# Shaping a nanobody for a cation efflux protein's helices and strand

A tryptophan sits among several phenylalanines at this site, where helices lie beside a β-strand. The target is a cation efflux protein cytoplasmic domain-containing protein from the PVC group, possibly just one domain of it.

Target: MKPIDFVGAWQFTLKHFLQSFLEVAFPVIAAVIDWKVPPVSLDKELQEILPDAQPDPERFDKLIRFRLISGLDACLWIHFEFSNQPDPDLEDRLNDRCQRFFDRFGVGVTHVTVLAGEK

Starting nanobody: QVQLVESGGGSVQAGGSLRLSCAASGYTPSIGLIAWFRQAPGKGDERVAVIYKRSGSTNYADSVKGRFTISQDNAKNTVYLQMNSLKPEDTALYYCASLSRLSPHVFYLNWGQGTQVTVSS

Structure prediction before any mutation:
């Protein structure tokens, strides 16, 4: 196995773990997601909030929209970071990004951080 | 921190069985789930089975349902993958991963080095 690259860890998590991740992280929300509707990556909207961001092999963000069984949508901002500890200001940065998304698109966003680090 | 060490891999003839172990150490109460994955040559990673620590609930990939069983021994902080009726297409590097909650919005994803399983015709 290669625990080998940070980008692979993100793709691995998103591809194989999204539902399982949400069932652990946000069980109340996960219980009301309509999993028959494929989640949608909001890559273009994310780019509008994070313009000029260069690829960072140690950090990766993903914004996903889920359909709820009510017919409404919910958005989740996932921040991936190759580190054993988050930056001290990480929470403030993510709150700011979610606020800017809300100001721009009118949709509330919850954020979560996944760290992946050295063994 | 959580560390994961896999064991139990090896070579076996088609139809045989193996039991893999995923031993967890460190701050294990924070673990929300343990999952087994496999990586076959020339193929992407496949999630094989997952166990949710709190509930004991399990889920399996369609390709292994009825043949593989994931289980846990909380006294040993170990998760097992019992693999029966093995087929050549089960040949892969098998590794476990854990998702630990560090705080309400922060999680830690960890995985082991893996153990090789080879199934001959």
């Amino acid at each position: 196995m290669k625990p080998i690259d940070f980008v692979g860890a993100w793709q691995f998590t998103l591809k194989h773990f999204l539902q399982s991740f949400l069932e652990v992280a946000f069980p109340v929300i996960a219980a009301v997601i309509d999993w028959k509707v494929p989640p949608v990556s909001l890559d273009k909207e994310l780019q509008e909030i994070l313009p000029d961001a260069q690829p960072d092999p140690e950090r990766f963000d993903k914004l996903i929209r889920f359909r709820l069984i009510s017919g409404l949508d919910a958005c989740l901002w996932i921040h991936f970071e190759f580190s054993n500890q988050p930056d001290p200001d990480l929470e403030d940065r993510l709150n700011d990004r979610c606020q800017r998304f809300f100001d721009r698109f009118g949709v509330g966003v919850t954020h979560v951080t996944v760290l992946a680090g050295e063994k | 921190q959580v560390q994961l060490v896999e064991s139990g891999g090896g070579s076996v003839q088609a139809g045989g069985s193996l039991r893999l172990s995923c031993a967890a150490s460190g701050y294990t109460p924070s673990i929300g789930l343990i999952a087994w994955f496999r990586q076959a040559p020339g193929k992407g990673d496949e999630r094989v089975a997952v166990i949710y620590k709190r509930s004991g609930s399990t889920n399996y990939a369609d390709s292994v349902k009825g043949r593989f069983t994931i289980s846990q021994d909380n006294a040993k902080n170990t998760v097992y993958l019992q693999m029966n009726s093995l087929k050549p297409e089960d040949t892969a590097l098998y590794y476990c991963a854990s998702l630990s909650r560090l705080s309400p919005h922060v999680f830690y994803l960890n995985w082991g080095q893996g153990t090789q399983v080879t199934v001959s015709s």

Structures and outcomes alike are computed, not measured: each effect comes from comparing how predicted interfaces score. Numbering runs sequentially along each chain, not by an antibody scheme. Edited residues always belong to the binder, and their contact partners to the target.

## Design 1

Q: In CDR3, L99 touches target F21 and V24, while Y108 hydrogen-bonds to N84 and the G117 backbone. What does L99->F/Y108->H do?

A: Predicted binding is essentially unchanged, so the start remains the current lead. F99 meets F17, F21 and V114, perhaps offsetting the hydrogen bonds lost at 108.

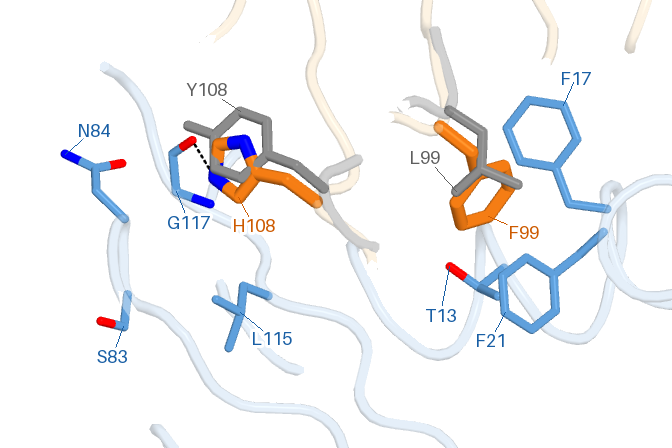
L99->F/Y108->H near target F17, F21 and L115, with old side chains gray, new ones orange and target residues blue. These views use one predicted model apiece and draw its polar contacts as dashes; the description keeps to bonds found in a majority of the models.

## Design 2

Q: CDR3's H105 and L109 pair backbone to backbone with target T113 and L115. How does H105->E/L109->Q fare?

A: It is far inferior by the score. No reliable pose emerges, so contacts cannot explain the drop.

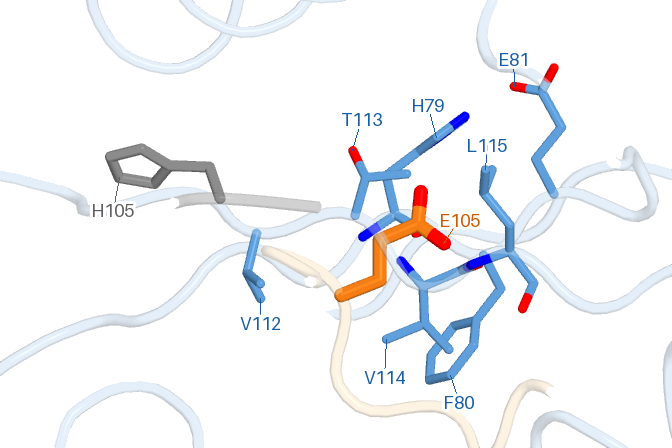
H105->E, overlaid on the earlier pose, near target E81, V112 and T113.

## Design 3

Q: Binder R101 hydrogen-bonds to the target backbone at V24 and A25, as H105 does at H111. What follows from R101->F/H105->I?

A: Predicted affinity is much lower, and the binder's placement is uncertain. Neither new side chain can hydrogen-bond, which may remove anchors.

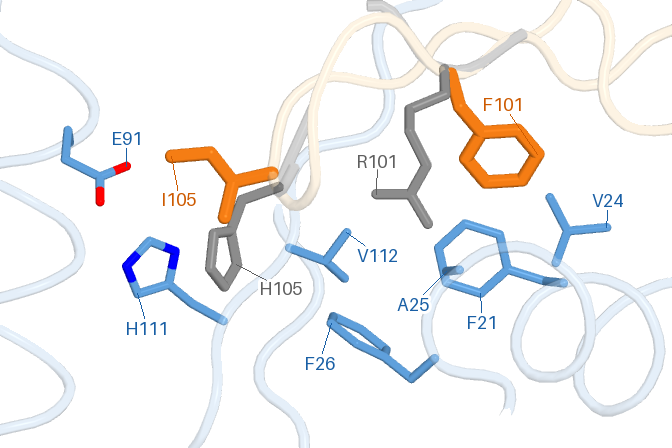
R101->F/H105->I, overlaid on the earlier pose, near target V24, A25 and H111.

## Design 4

Q: In CDR2, Y52 hydrogen-bonds to target S20 and E23, while N59 has no regular partner. What about Y52->L/N59->V?

A: Predicted binding is improved, making this the current lead. L52 rests against S20 and E23, and V59 grazes S20. The tyrosine's hydrogen bonds seem dispensable, though either edit could supply the gain.

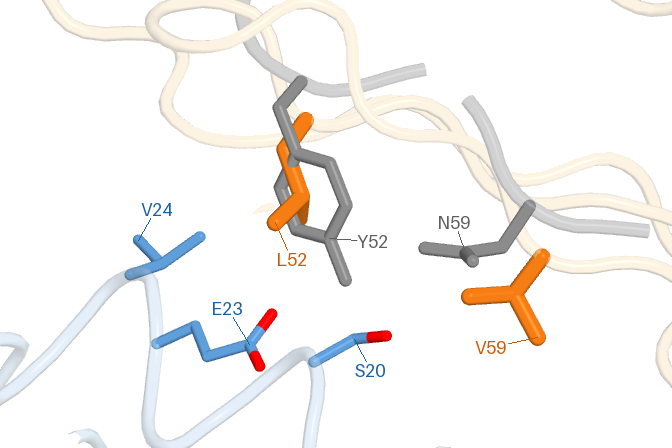
Y52->L/N59->V beside target S20, E23 and V24.

## Design 5

Q: Binder V59 skims target S20, and Y108 hydrogen-bonds to N84 and G117. Does V59->P/Y108->F matter?

A: The score is about level, and neither edit is kept. P59 also skims S20. F108 loses the hydrogen bonds but lies against N84, L115 and A116, suggesting that the ring suffices.

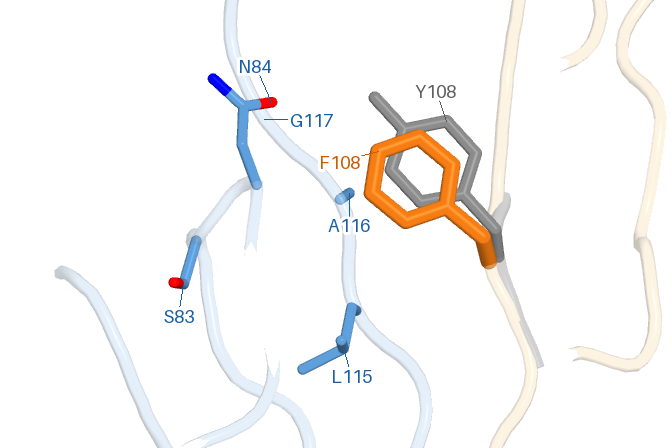
Y108->F beside target N84, L115 and A116.

## Design 6

Q: Binder Y108 lies along target L115 and A116, while L109 touches W10 and A116. What comes of Y108->L/L109->V?

A: Predicted binding is reduced. V109 keeps the same partners, but L108 gives up A116 and the hydrogen bonds. The smaller side chains may fill this surface less well.

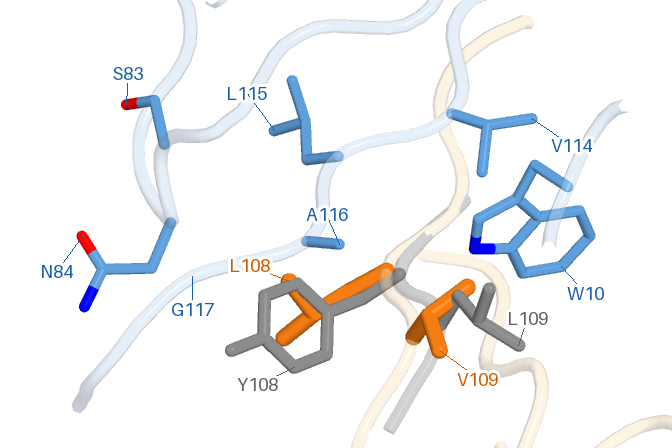
Y108->L/L109->V near target W10, L115 and A116.

## Design 7

Q: CDR2's V50 contacts target F17, while CDR3's A97 has no consistent partner. How does V50->N/A97->D compare?

A: Superior by the score, it becomes the current lead. N50 keeps F17 and hydrogen-bonds to S20, while binder R47 gains a bond to T13. Pairing these target hydroxyls may help. D97 makes no steady contact, leaving its role unclear.

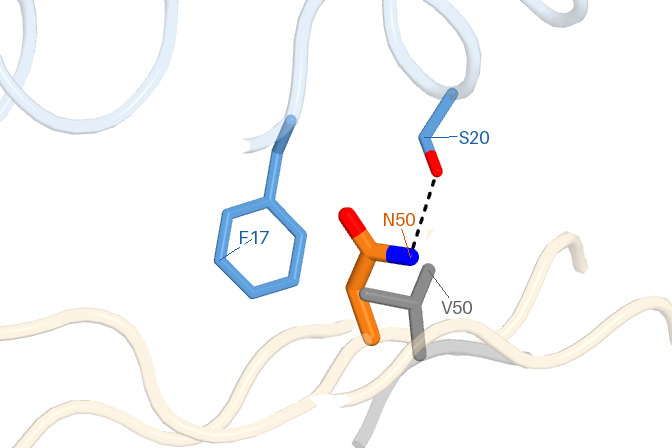
V50->N beside target F17 and S20.

## Design 8

Q: Binder N50 bonds to target S20, and Y108 covers L115 and A116. What happens with N50->S/Y108->K?

A: Predicted affinity is lower. S50 lacks the S20 bond, perhaps being too short, and K108 loses A116. Either loss could contribute.

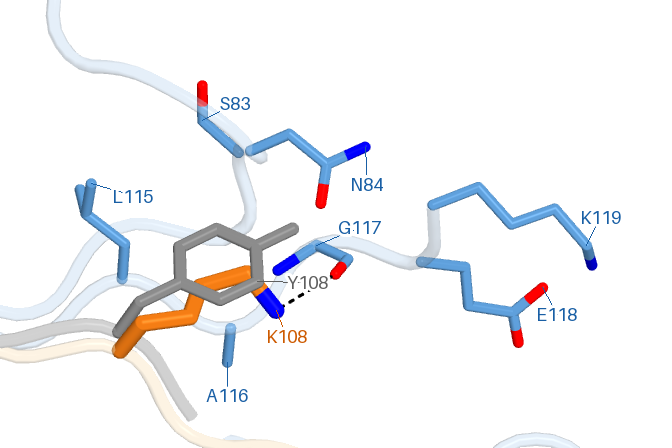
Y108->K near target N84, L115 and G117.

## Design 9

Q: CDR2's S57 lacks a regular partner, and CDR3's F107 touches target V24, A25 and V112. What does S57->R/F107->L bring?

A: Predicted affinity is higher, and both edits join the current lead. R57 contacts Q19 and forms a salt bridge with E23. L107 keeps its strand pairing and adds F21 and V114. Charge pairing, a snugger hydrophobic fit or both may be responsible.

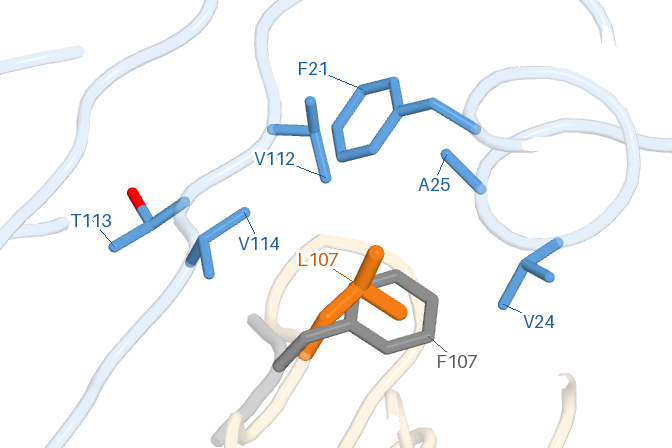
F107->L among target F21, V24, V112 and V114.

## Design 10

Q: Binder N50 and R57 engage target S20 and E23. What is the effect of N50->V/R57->S?

A: This design is inferior by the score. The hydrogen bond and salt bridge both vanish, suggesting that polar contacts along this helix matter.

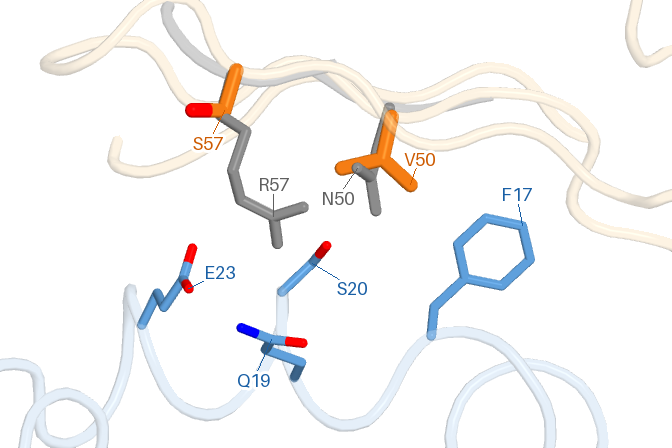
N50->V/R57->S near target F17, Q19, S20 and E23.

## Design 11

Q: Binder V59 now touches target F17, and L107 nestles between helix and strand. Where does V59->N/L107->F land?

A: Predicted binding is reduced. N59 only brushes S20, and F107 misses F21 and V114, so poorer hydrophobic packing is a plausible cause.

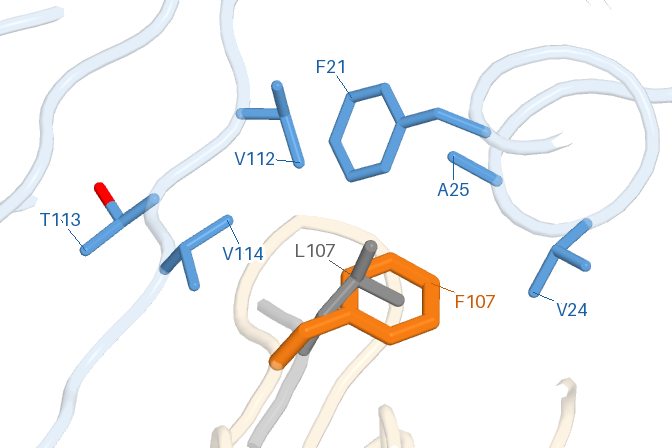
L107->F among target F21, V24, V112 and V114.

## Design 12

Q: Binder L52 sits against target S20 and E23, while L102 grazes L115. What about L52->E/L102->F?

A: The pair gives lower predicted affinity. E52 hydrogen-bonds to S20 but brings negative charge close to E23, probably causing repulsion. F102 finds no lasting partner.

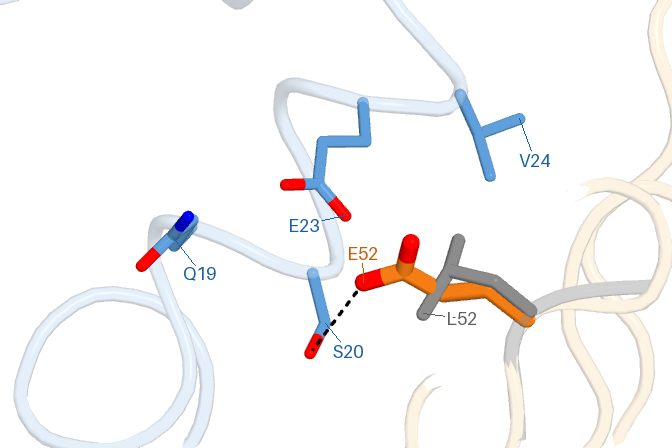
L52->E beside target S20 and E23.

## Design 13

Q: Binder R57 pairs with target E23, and H105 contacts H111. How does R57->Y/H105->G perform?

A: By the score, it is inferior. Y57 loses touch with the target, and G105 retains only the backbone bond to T113. The missing salt bridge and a looser loop may both cost.

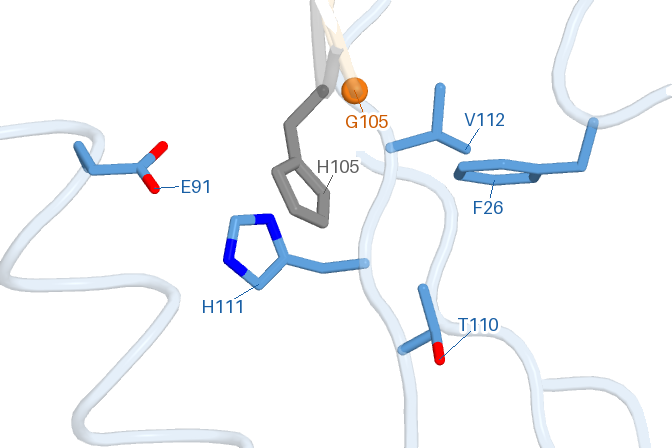
H105->G near target F26, H111 and V112.

## Design 14

Q: Binder L52 meets target S20 and E23, and L102 lightly contacts L115. What results from L52->F/L102->P?

A: Predicted binding is sharply reduced. F52 adds V24, but P102 has no steady partner and binder H105 loses target H111. Proline may distort CDR3, though the bulkier F52 could also contribute.

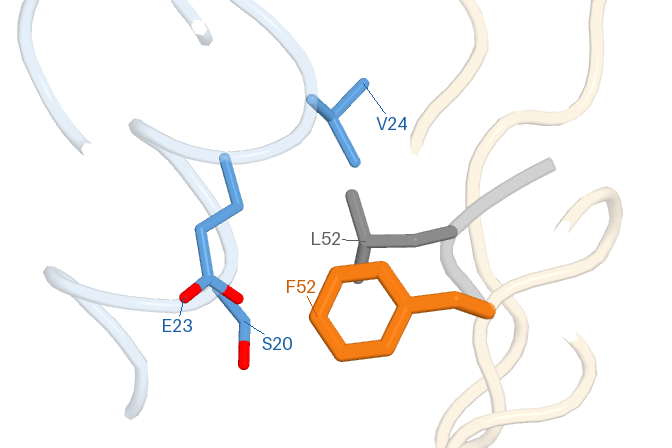
L52->F beside target S20, E23 and V24.

## Design 15

Q: CDR1's L33 touches target S20 and V24, while D97 just reaches W10. What does L33->I/D97->W do?

A: Predicted affinity is far lower. I33 keeps its partners, but W97 presses on T13 and F17, and the pose shifts. Binder residues 45 to 47 lose contacts with A9 and F12, possibly displaced by the added bulk.

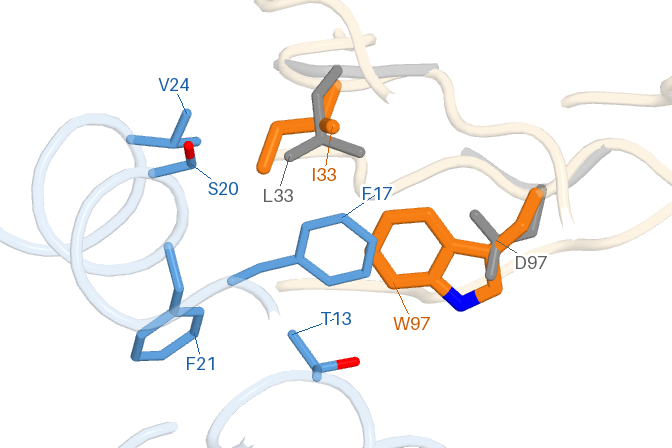
L33->I/D97->W near target T13, F17 and S20, with the old binder overlaid on the new pose.

## Design 16

Q: With L33 again on target S20 and V24 and D97 near W10, how does L33->M/D97->R fare?

A: It is inferior by the score. M33 loses V24. R97 hydrogen-bonds to T13, yet the same framework contacts disappear, again hinting at limited room around 97.

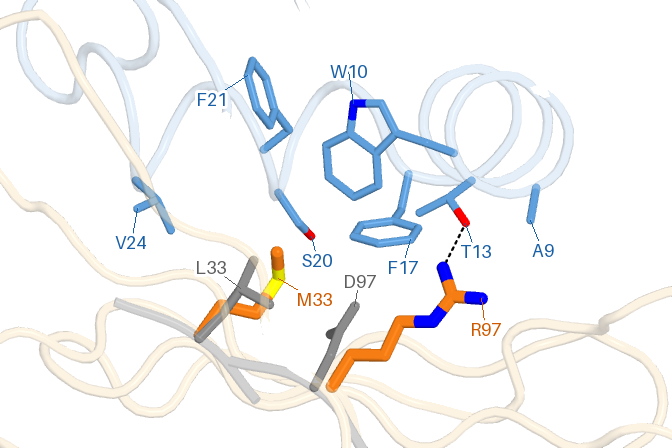
L33->M/D97->R near target W10, T13, S20 and V24.

## Design 17

Q: Binder N50 hydrogen-bonds to target S20, and H105 to the H111 backbone. What follows from N50->V/H105->N?

A: Predicted binding is reduced. N105 preserves the histidine's contacts, whereas V50 cannot bond to S20. That makes position 50 the likelier cause, though it is not isolated.

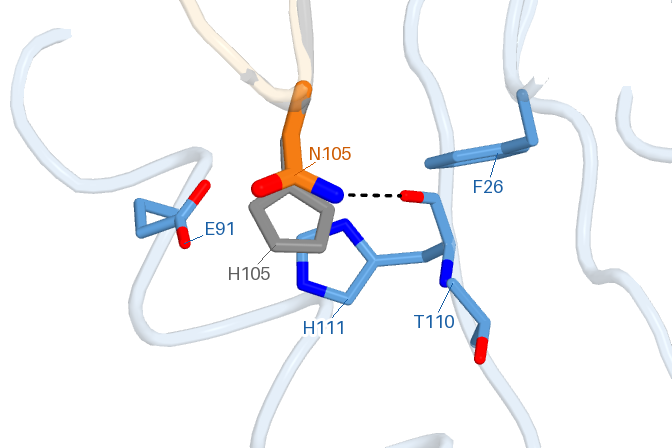
H105->N near target F26, T110 and H111.

## Design 18

Q: Binder L99 touches target W10, F21 and V24, while H105 rests on H111. What comes of L99->F/H105->Y?

A: Predicted affinity is lower. F99 trades W10 for A25, and Y105 trades H111 for V112. Since F99 is tolerated in design 1, albeit in another background, the lost H111 bond may matter more.

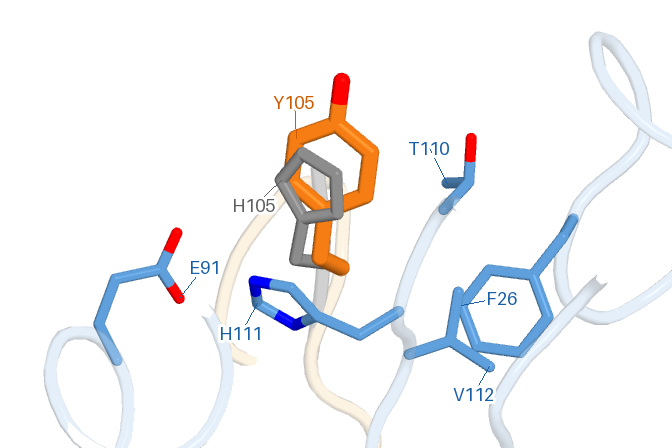
H105->Y near target F26, H111 and V112.

## What this target wants

The best overall is design 9, far superior to the start by the score and with a confidently predicted interface. It carries V50->N/Y52->L/S57->R/N59->V/A97->D/F107->L.

Final nanobody: QVQLVESGGGSVQAGGSLRLSCAASGYTPSIGLIAWFRQAPGKGDERVANILKRSGRTVYADSVKGRFTISQDNAKNTVYLQMNSLKPEDTALYYCDSLSRLSPHVLYLNWGQGTQVTVSS

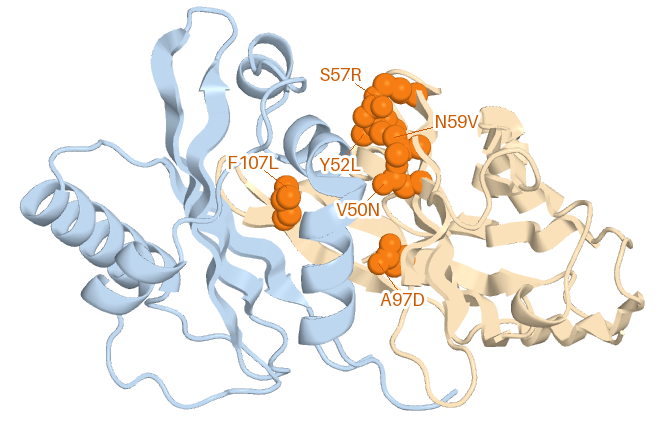
The final complex, with the target pale blue, the binder pale orange and side chains changed from the start as orange spheres.

The predictions favor a CDR3 whose backbone pairs with target T113 and L115, with leucines at 99, 107 and 109 filling the hydrophobic surface around W10 and F21. They favor keeping binder R101 and H105, which bond to the target backbone, and an aromatic ring at 108.

Along the helix, the preferred binder offers asparagine at 50 for target S20, arginine at 57 for E23, and aliphatic side chains at 52 and 59. Its framework covers target A9, F12 and T13.

The predictions argue against bulk at 97, negative charge near target E23, proline at 102 and replacing binder H105. Because every edit comes paired with another, these single-position preferences remain inferences.